Variants of a minibinder against a Vibrionaceae RNA-binding protein

The target is an RNA-binding protein from Vibrionaceae.

Target sequence: MELKSLHIPVNKIYWLQAASGDKGWEYRLYNERWISLLTNEDGSPKEFKDIQYKLGYPKKGDTSKILTFPWKGFKIIEDLVHPHFDNVPTKVFAIKLERD

Starting binder sequence: HLSKAELKAQAMEQFKNGQTITILGKEIPPAEFEEYIRIFYMIDDDEEDSDKKLEKLADGLLDDIVQIFMDEAAEDQ

Here is the predicted structure of the unmutated complex.
């Protein structure tokens, strides 16, 4: 079965940082939604074809708003302190944004 | 001026009624929104979906969409 892409929509500031290479990690809450997206039913990590890093919610076929990163996996950070979460220690998935 | 919670609730009601979702002047047709759900949750075309399952998935996706549109509106000021 063909691997699927992981789709990550973000705002303009983060998208531009990723485009310039200034953003190396994408953080997402460790919640039921992202557990379902990133892990198999047995808890093992899913494999993806790549990451489609999207500026907002572009229309189908609008590739000008999509950055493609290789899938390099994720790690879990138990108590991330980051301004995006108002510096409240937060359990997150950290998804690697690294070009080949 | 609607809050994030009010915008999300309005969008969910529009989705439940099969209406075009409108968030801060941006429109998402219901068929397009359902396609977003399938893409973002990686649902195969041959999977059965109930209205209740789609509603739960919509709730999660609308958190992201409303926040992104609010962030974009703030940046344009």
């Amino acid at each position: 079965m063909e691997l699927k892409s992981l789709h990550i929509p973000v705002n303009k500031i983060y998208w531009l940082q990723a485009a310039s290479g200034d953003k190396g990690w994408e953080y997402r809450l460790y919640n039921e939604r992202w557990i379902s997206l990133l892990t198999n039913e047995d808890g093992s990590p899913k494999e993806f074809k790549d990451i489609q890093y999207k500026l907002g919610y572009p229309k189908k076929g609008d590739t000008s708003k999509i950055l493609t990163f290789p899938w390099k996996g994720f790690k879990i950070i138990e108590d991330l302190v980051h301004p995006h979460f108002d510096n409240v220690p937060t359990k997150v998935f950290a998804i690697k944004l690294e070009r080949d | 001026h609607l809050s994030k919670a009010e915008l999300k609730a309005q969008a969910m009601e529009q989705f439940k009624n099969g209406q075009t979702i409108t968030i801060l002047g941006k429109e998402i047709p219901p068929a397009e929104f359902e396609e977003y759900i399938r893409i973002f949750y990686m649902i195969d075309d041959d999977e059965e979906d109930s209205d209740k399952k789609l509603e739960k998935l919509a709730d999660g996706l609308l958190d992201d969409i409303v926040q992104i549109f609010m962030d974009e509106a703030a940046e344009d000021q």

Every structure and outcome below reflects how a predictive model sees the interface, and none comes from an experiment.

The I68V variant is inferior to the starting design by the score and is not kept. I68, on binder helix 3, rests against target P9, V10 and Y57. Valine is one carbon shorter and may fill this patch less well, but the variant cannot be placed reliably, so its contacts are unknown.

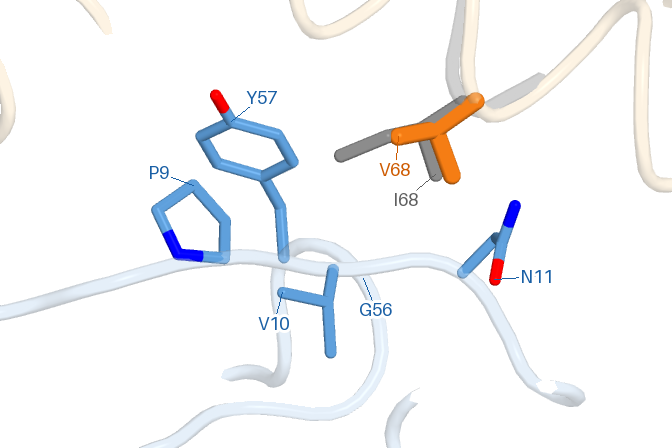
I68V overlaid on the earlier pose near target P9, V10 and Y57, with the old side chain gray, the new one orange and target residues blue. The close-ups each come from a single predicted structure, whose polar contacts are dashed; the text goes by what most predictions agree on, which may be fewer bonds.

I65M, also on helix 3, is far superior by the score and becomes the working design. Both side chains lie against target Y57, and M65 adds a hydrogen bond to it through the binder backbone. The flexible, unbranched methionine may let the helix settle more comfortably against the ring.

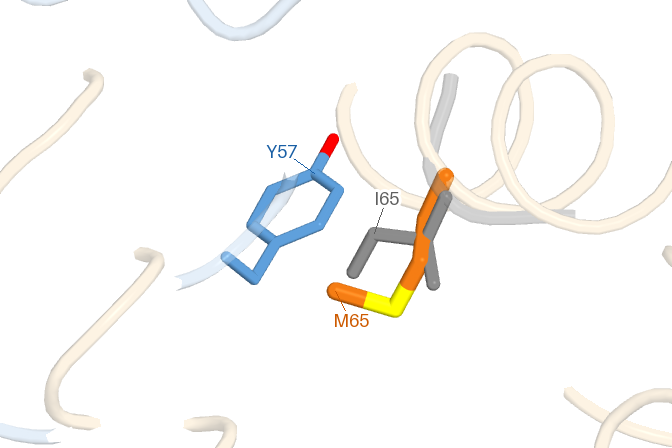
I65M beside target Y57.

F69Y leaves the score essentially unchanged, and F69 stays. Either ring at this helix 3 position contacts target Y57, and the added hydroxyl finds no new partner.

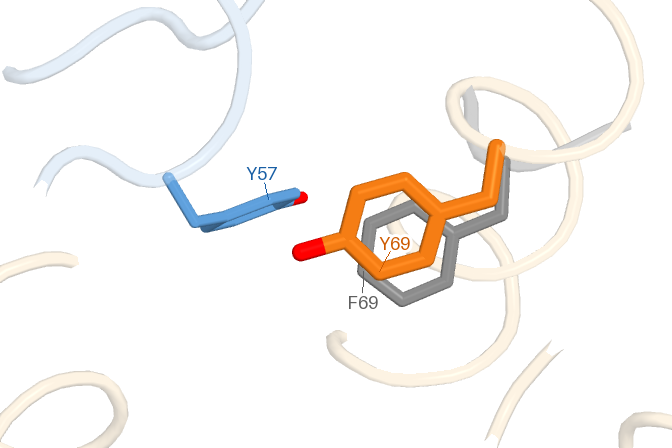
F69Y beside target Y57.

By the score, D64Q is far inferior and is dropped. D64 on helix 3 forms salt bridges with target R28 and R33, whereas the glutamine variant has no dependable binding pose. A neutral amide probably cannot replace a negative charge next to two arginines.

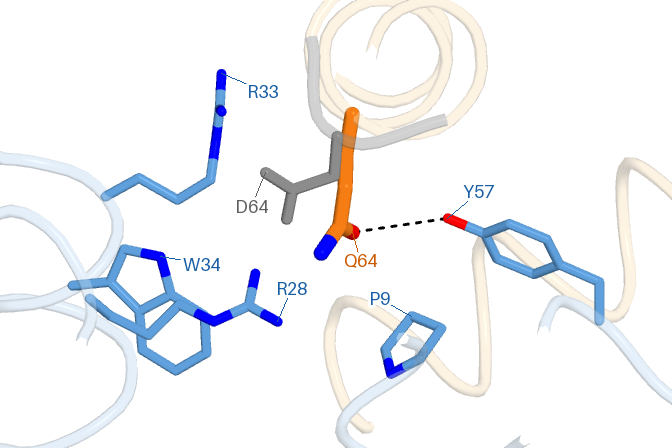
D64Q with target R28, R33, W34 and Y57.

I39S, on helix 2, is inferior by the score and is set aside. Serine still touches target H7, but offers its ring less nonpolar surface, which may explain the decline. Nearby, binder F40 moves from target H7 and K54 to R33, and binder Y41 loses its hydrogen bond to R33, although binder D64 gains one to target Y57.

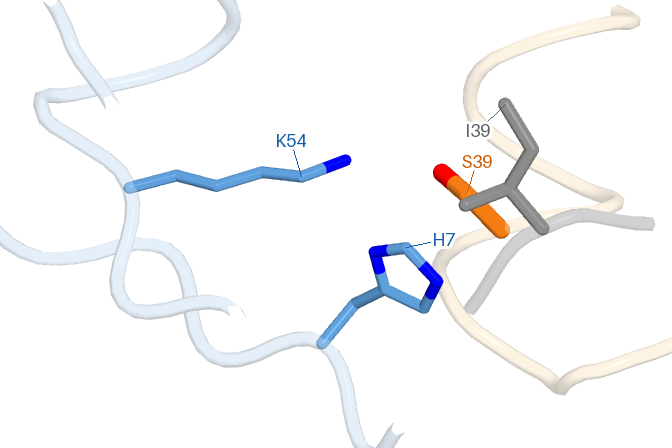
I39S with target H7 and K54.

Y36H is superior by the score and joins I65M in the working design. On helix 2, Y36 both leans on target Y57 and hydrogen bonds to its backbone, while histidine keeps only the packing. Binder F40 meanwhile leaves target H7, K54 and Y57 for W34 and L37. The smaller ring may permit a better seating of the helix that outweighs the lost bond.

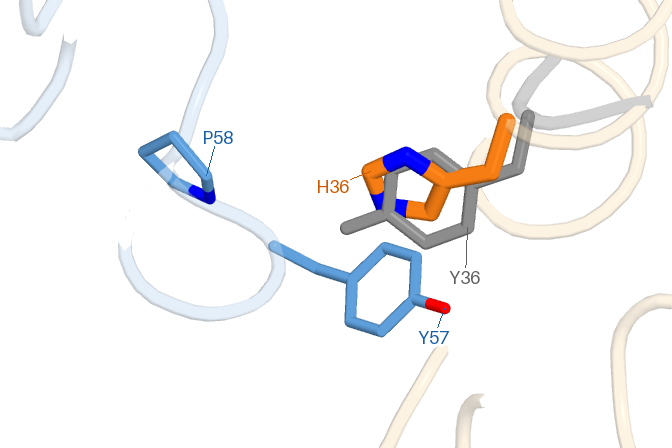
Y36H with target Y57 and P58.

The double mutation F40S/M42E is far inferior by the score, and neither change is kept. F40 on helix 2 nestles against target P9, R33, W34 and L37, but serine only grazes H7, K54 and Y57. In the following loop, M42 contacts target K4 and F48, whereas glutamate gives up F48 and hydrogen bonds with K4, S5 and H7. The new polar contacts apparently fail to replace the hydrophobic packing, though the cost cannot be divided between the mutations.

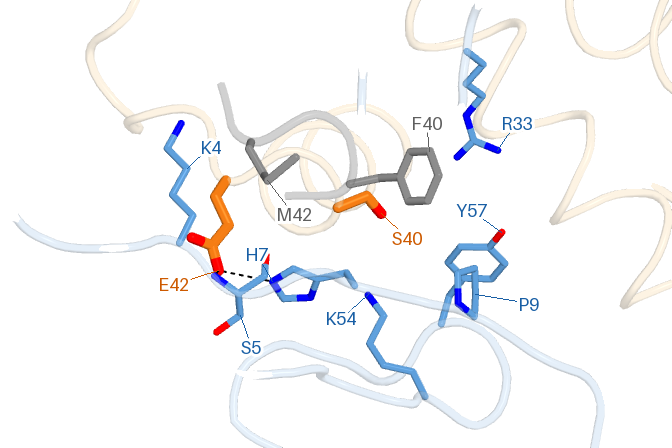
F40S/M42E with target K4, S5, H7, P9 and R33.

L61E is far inferior to the working design by the score, so leucine remains. L61 on helix 3 only brushes target R33 and Y57, yet the variant yields no trustworthy pose. Such light contact does not explain the result. Leucine may support the binder's own fold, or a charge may be poorly tolerated here.

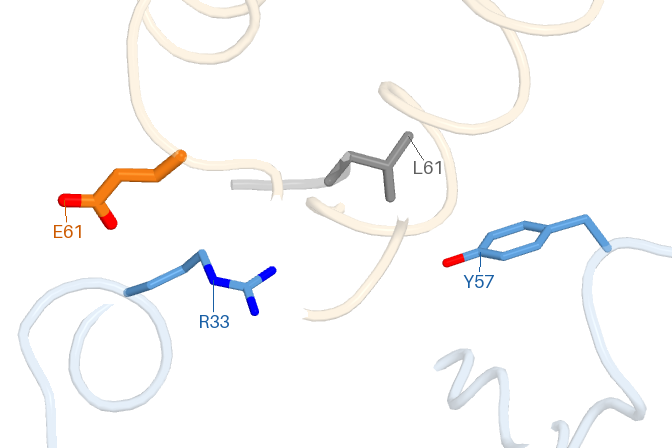
L61E overlaid on the earlier pose near target R33 and Y57.

With M42D, the design is far inferior by the score, and methionine is retained. Aspartate forms a salt bridge with target K4 but no longer reaches F48. This suggests that nonpolar contact with that ring is worth more to the loop than another charge pair.

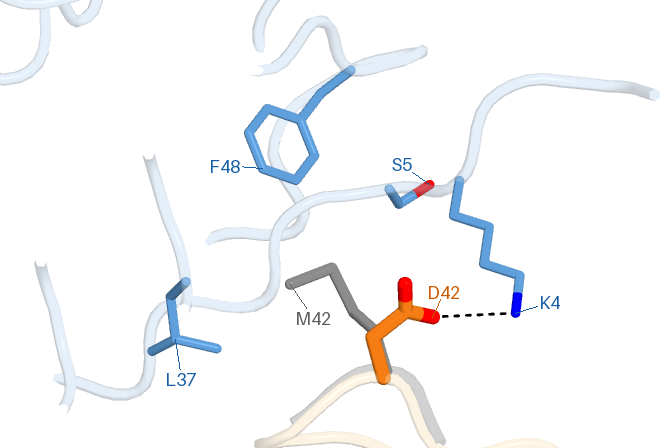
M42D with target K4, S5, L37 and F48.

H36V/D71Q is far inferior by the score and is discarded. Valine still meets target Y57, and glutamine on helix 3 preserves the packing and hydrogen bond that D71 makes with target N11. Binder F40, however, shifts from target W34 and L37 back to H7 and Y57. The contacts at the mutated sites do not account for the drop, and neither mutation can be blamed alone.

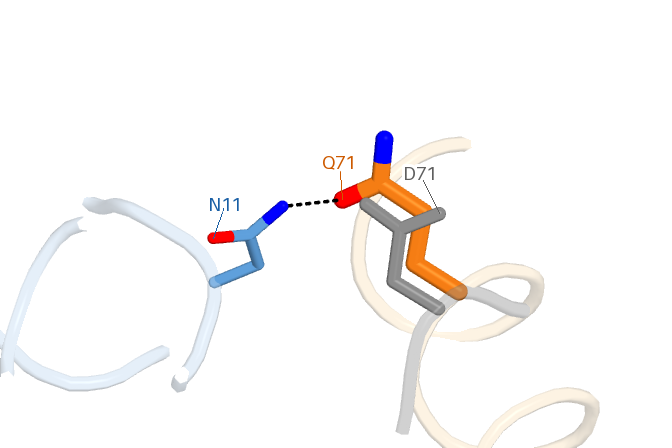
D71Q beside target N11.

E72D/E75A proves superior by the score, and both helix 3 mutations enter the working design. E72 has no lasting target partner, whereas the shorter aspartate touches target N11 and hydrogen bonds to the backbone of K12. Alanine maintains the contact of E75 with target I13, so that contact needs no charge. In addition, the backbone of binder G60 bonds to target R33, and binder I68 reaches target N11. A closer fit around N11 is a plausible cause, but the mutations are not tested separately.

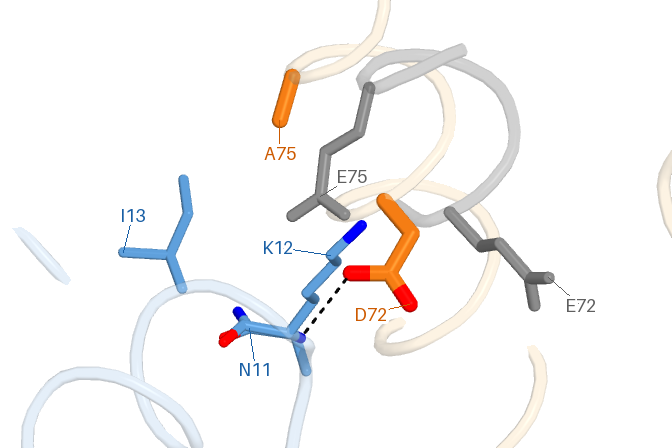
E72D/E75A with target N11, K12 and I13.

M42W is about level with the working design by the score and is not adopted. Tryptophan retains target K4 and F48, adds L6 and L37, and hydrogen bonds to the S5 backbone. Other contacts rearrange, and the salt bridge from binder D44 to target K4 is lost. The large ring seems to fit, with gains and losses roughly cancelling.

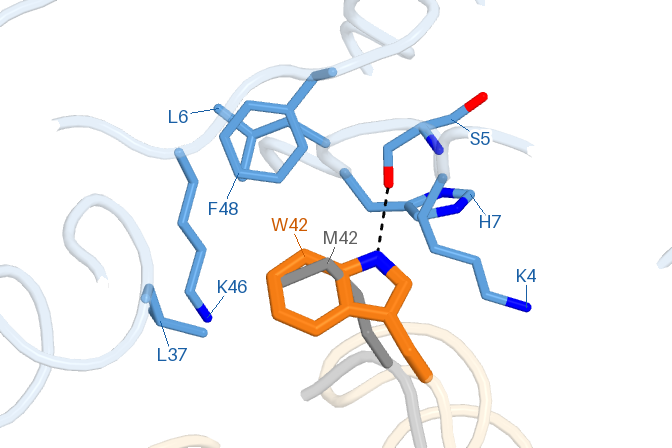
M42W with target K4, S5, L6, L37 and F48.

By the score, M42V is inferior, and it is not carried forward. Valine keeps the contact with target K4 but falls short of F48, while binder F40 trades target W34 and L37 for H7 and Y57. Taken with the other substitutions here, this implies that position 42 needs length as well as nonpolar character.

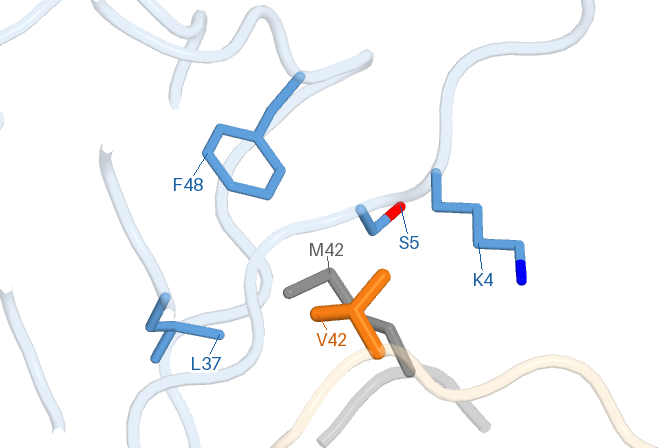
M42V with target K4, L37 and F48.

H36I makes no appreciable difference to the score, so histidine stays. Isoleucine sits against target Y57 as histidine does, although the backbone bond from binder G60 to target R33 disappears. A ring therefore seems unnecessary here, and branching alone is unlikely to explain the H36V/D71Q result.

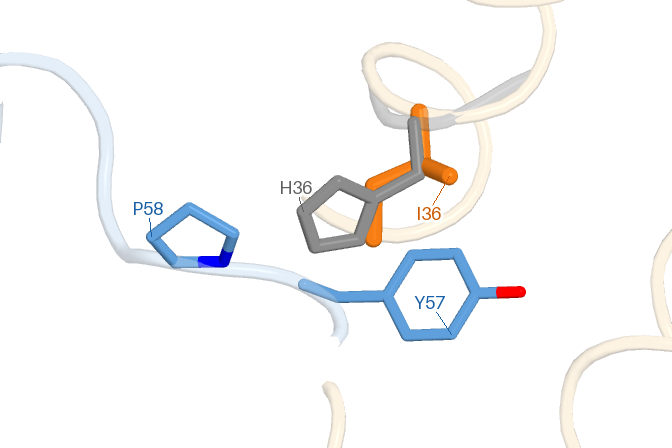
H36I with target Y57 and P58.

I68V, now made in the current working design, is comparable by the score, and isoleucine is kept. Valine holds on to target V10 and N11 but loses P9 and Y57. The same mutation is inferior in the starting design, so the intervening changes may have made the interface less dependent on this side chain.

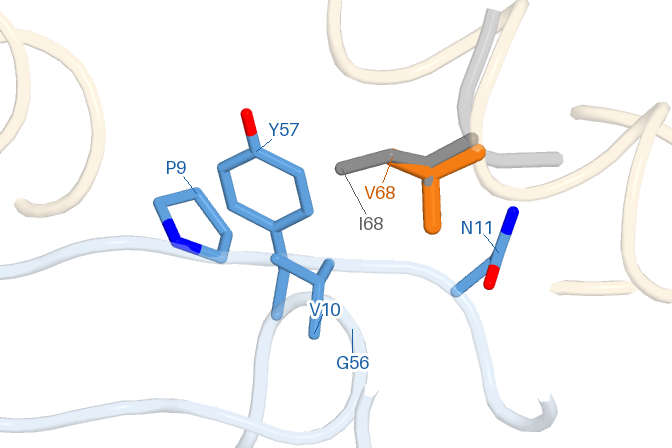
I68V with target P9, V10, N11 and Y57.

D49L is superior by the score and is taken into the working design. Neither residue at this loop position makes persistent contact with the target. Elsewhere, binder F40 gains a backbone hydrogen bond to target R33 while leaving W34 and L37, binder D64 bonds to target Y57, and binder D72 packs against target K12. The salt bridge from binder E32 to target K59 is lost. The benefit is presumably indirect, perhaps through the way the loop positions the helices.

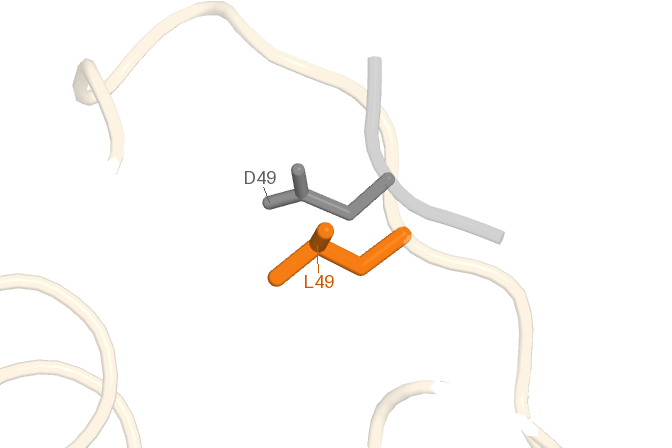
D49L, with no target residue near enough to be drawn.

E32R/E35L, on helix 2, is far inferior by the score and is rejected. E32 only skims target K59, and arginine likewise makes just glancing contact with K59 and Y57. E35 forms a salt bridge with target K60, whereas leucine finds no stable partner. The pose shifts, and binder D72 stops packing against target K12. Removing two acids and adding a positive charge near two lysines is probably unfavorable, though each mutation's share is unknown.

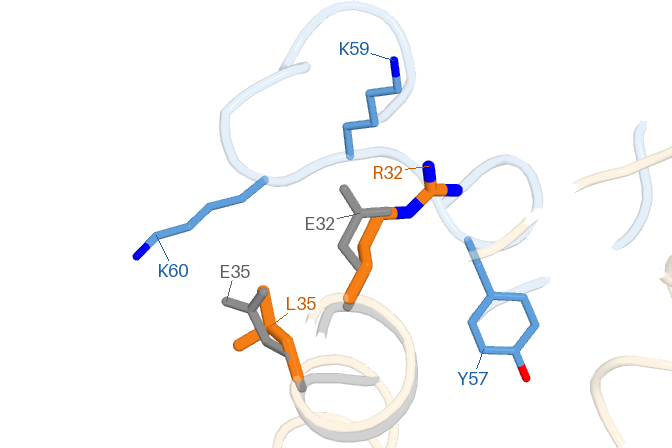
E32R/E35L with target Y57, K59 and K60.

The best design overall carries Y36H/D49L/I65M/E72D/E75A. It is far superior to the starting design by the score, and its interface is predicted with confidence.

Final binder sequence: HLSKAELKAQAMEQFKNGQTITILGKEIPPAEFEEHIRIFYMIDDDEELSDKKLEKLADGLLDDMVQIFMDDAAADQ

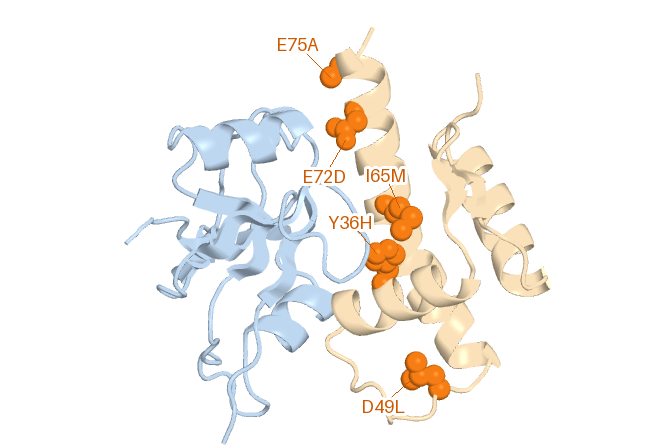
The final complex, with the target pale blue, the binder pale orange and side chains that differ from the start as orange spheres.

The predictions favor a binder that surrounds target Y57 with methionine at 65, leucine at 61 and histidine or isoleucine at 36. They also favor nonpolar packing from binder I39 onto target H7, from binder F40 and Y41 onto target R33, and from binder I68 onto target P9 and V10, with valine at 68 tolerated only in the later background. Position 42 does best with a long or large hydrophobic side chain that reaches target F48, and leucine is preferred to aspartate at 49, away from the interface.

Around this packing, the favored design sets the acids E35, D44 and D64 against target K60, K4 and R28, respectively. Binder D71 and D72 hydrogen bond with target N11 and the K12 backbone, and alongside them alanine at 75 suffices for target I13. The predictions argue against neutralizing binder D64, replacing E32 and E35 together with arginine and leucine, placing serine at 39, shortening the side chain at 42, or introducing an acid at 42 or 61.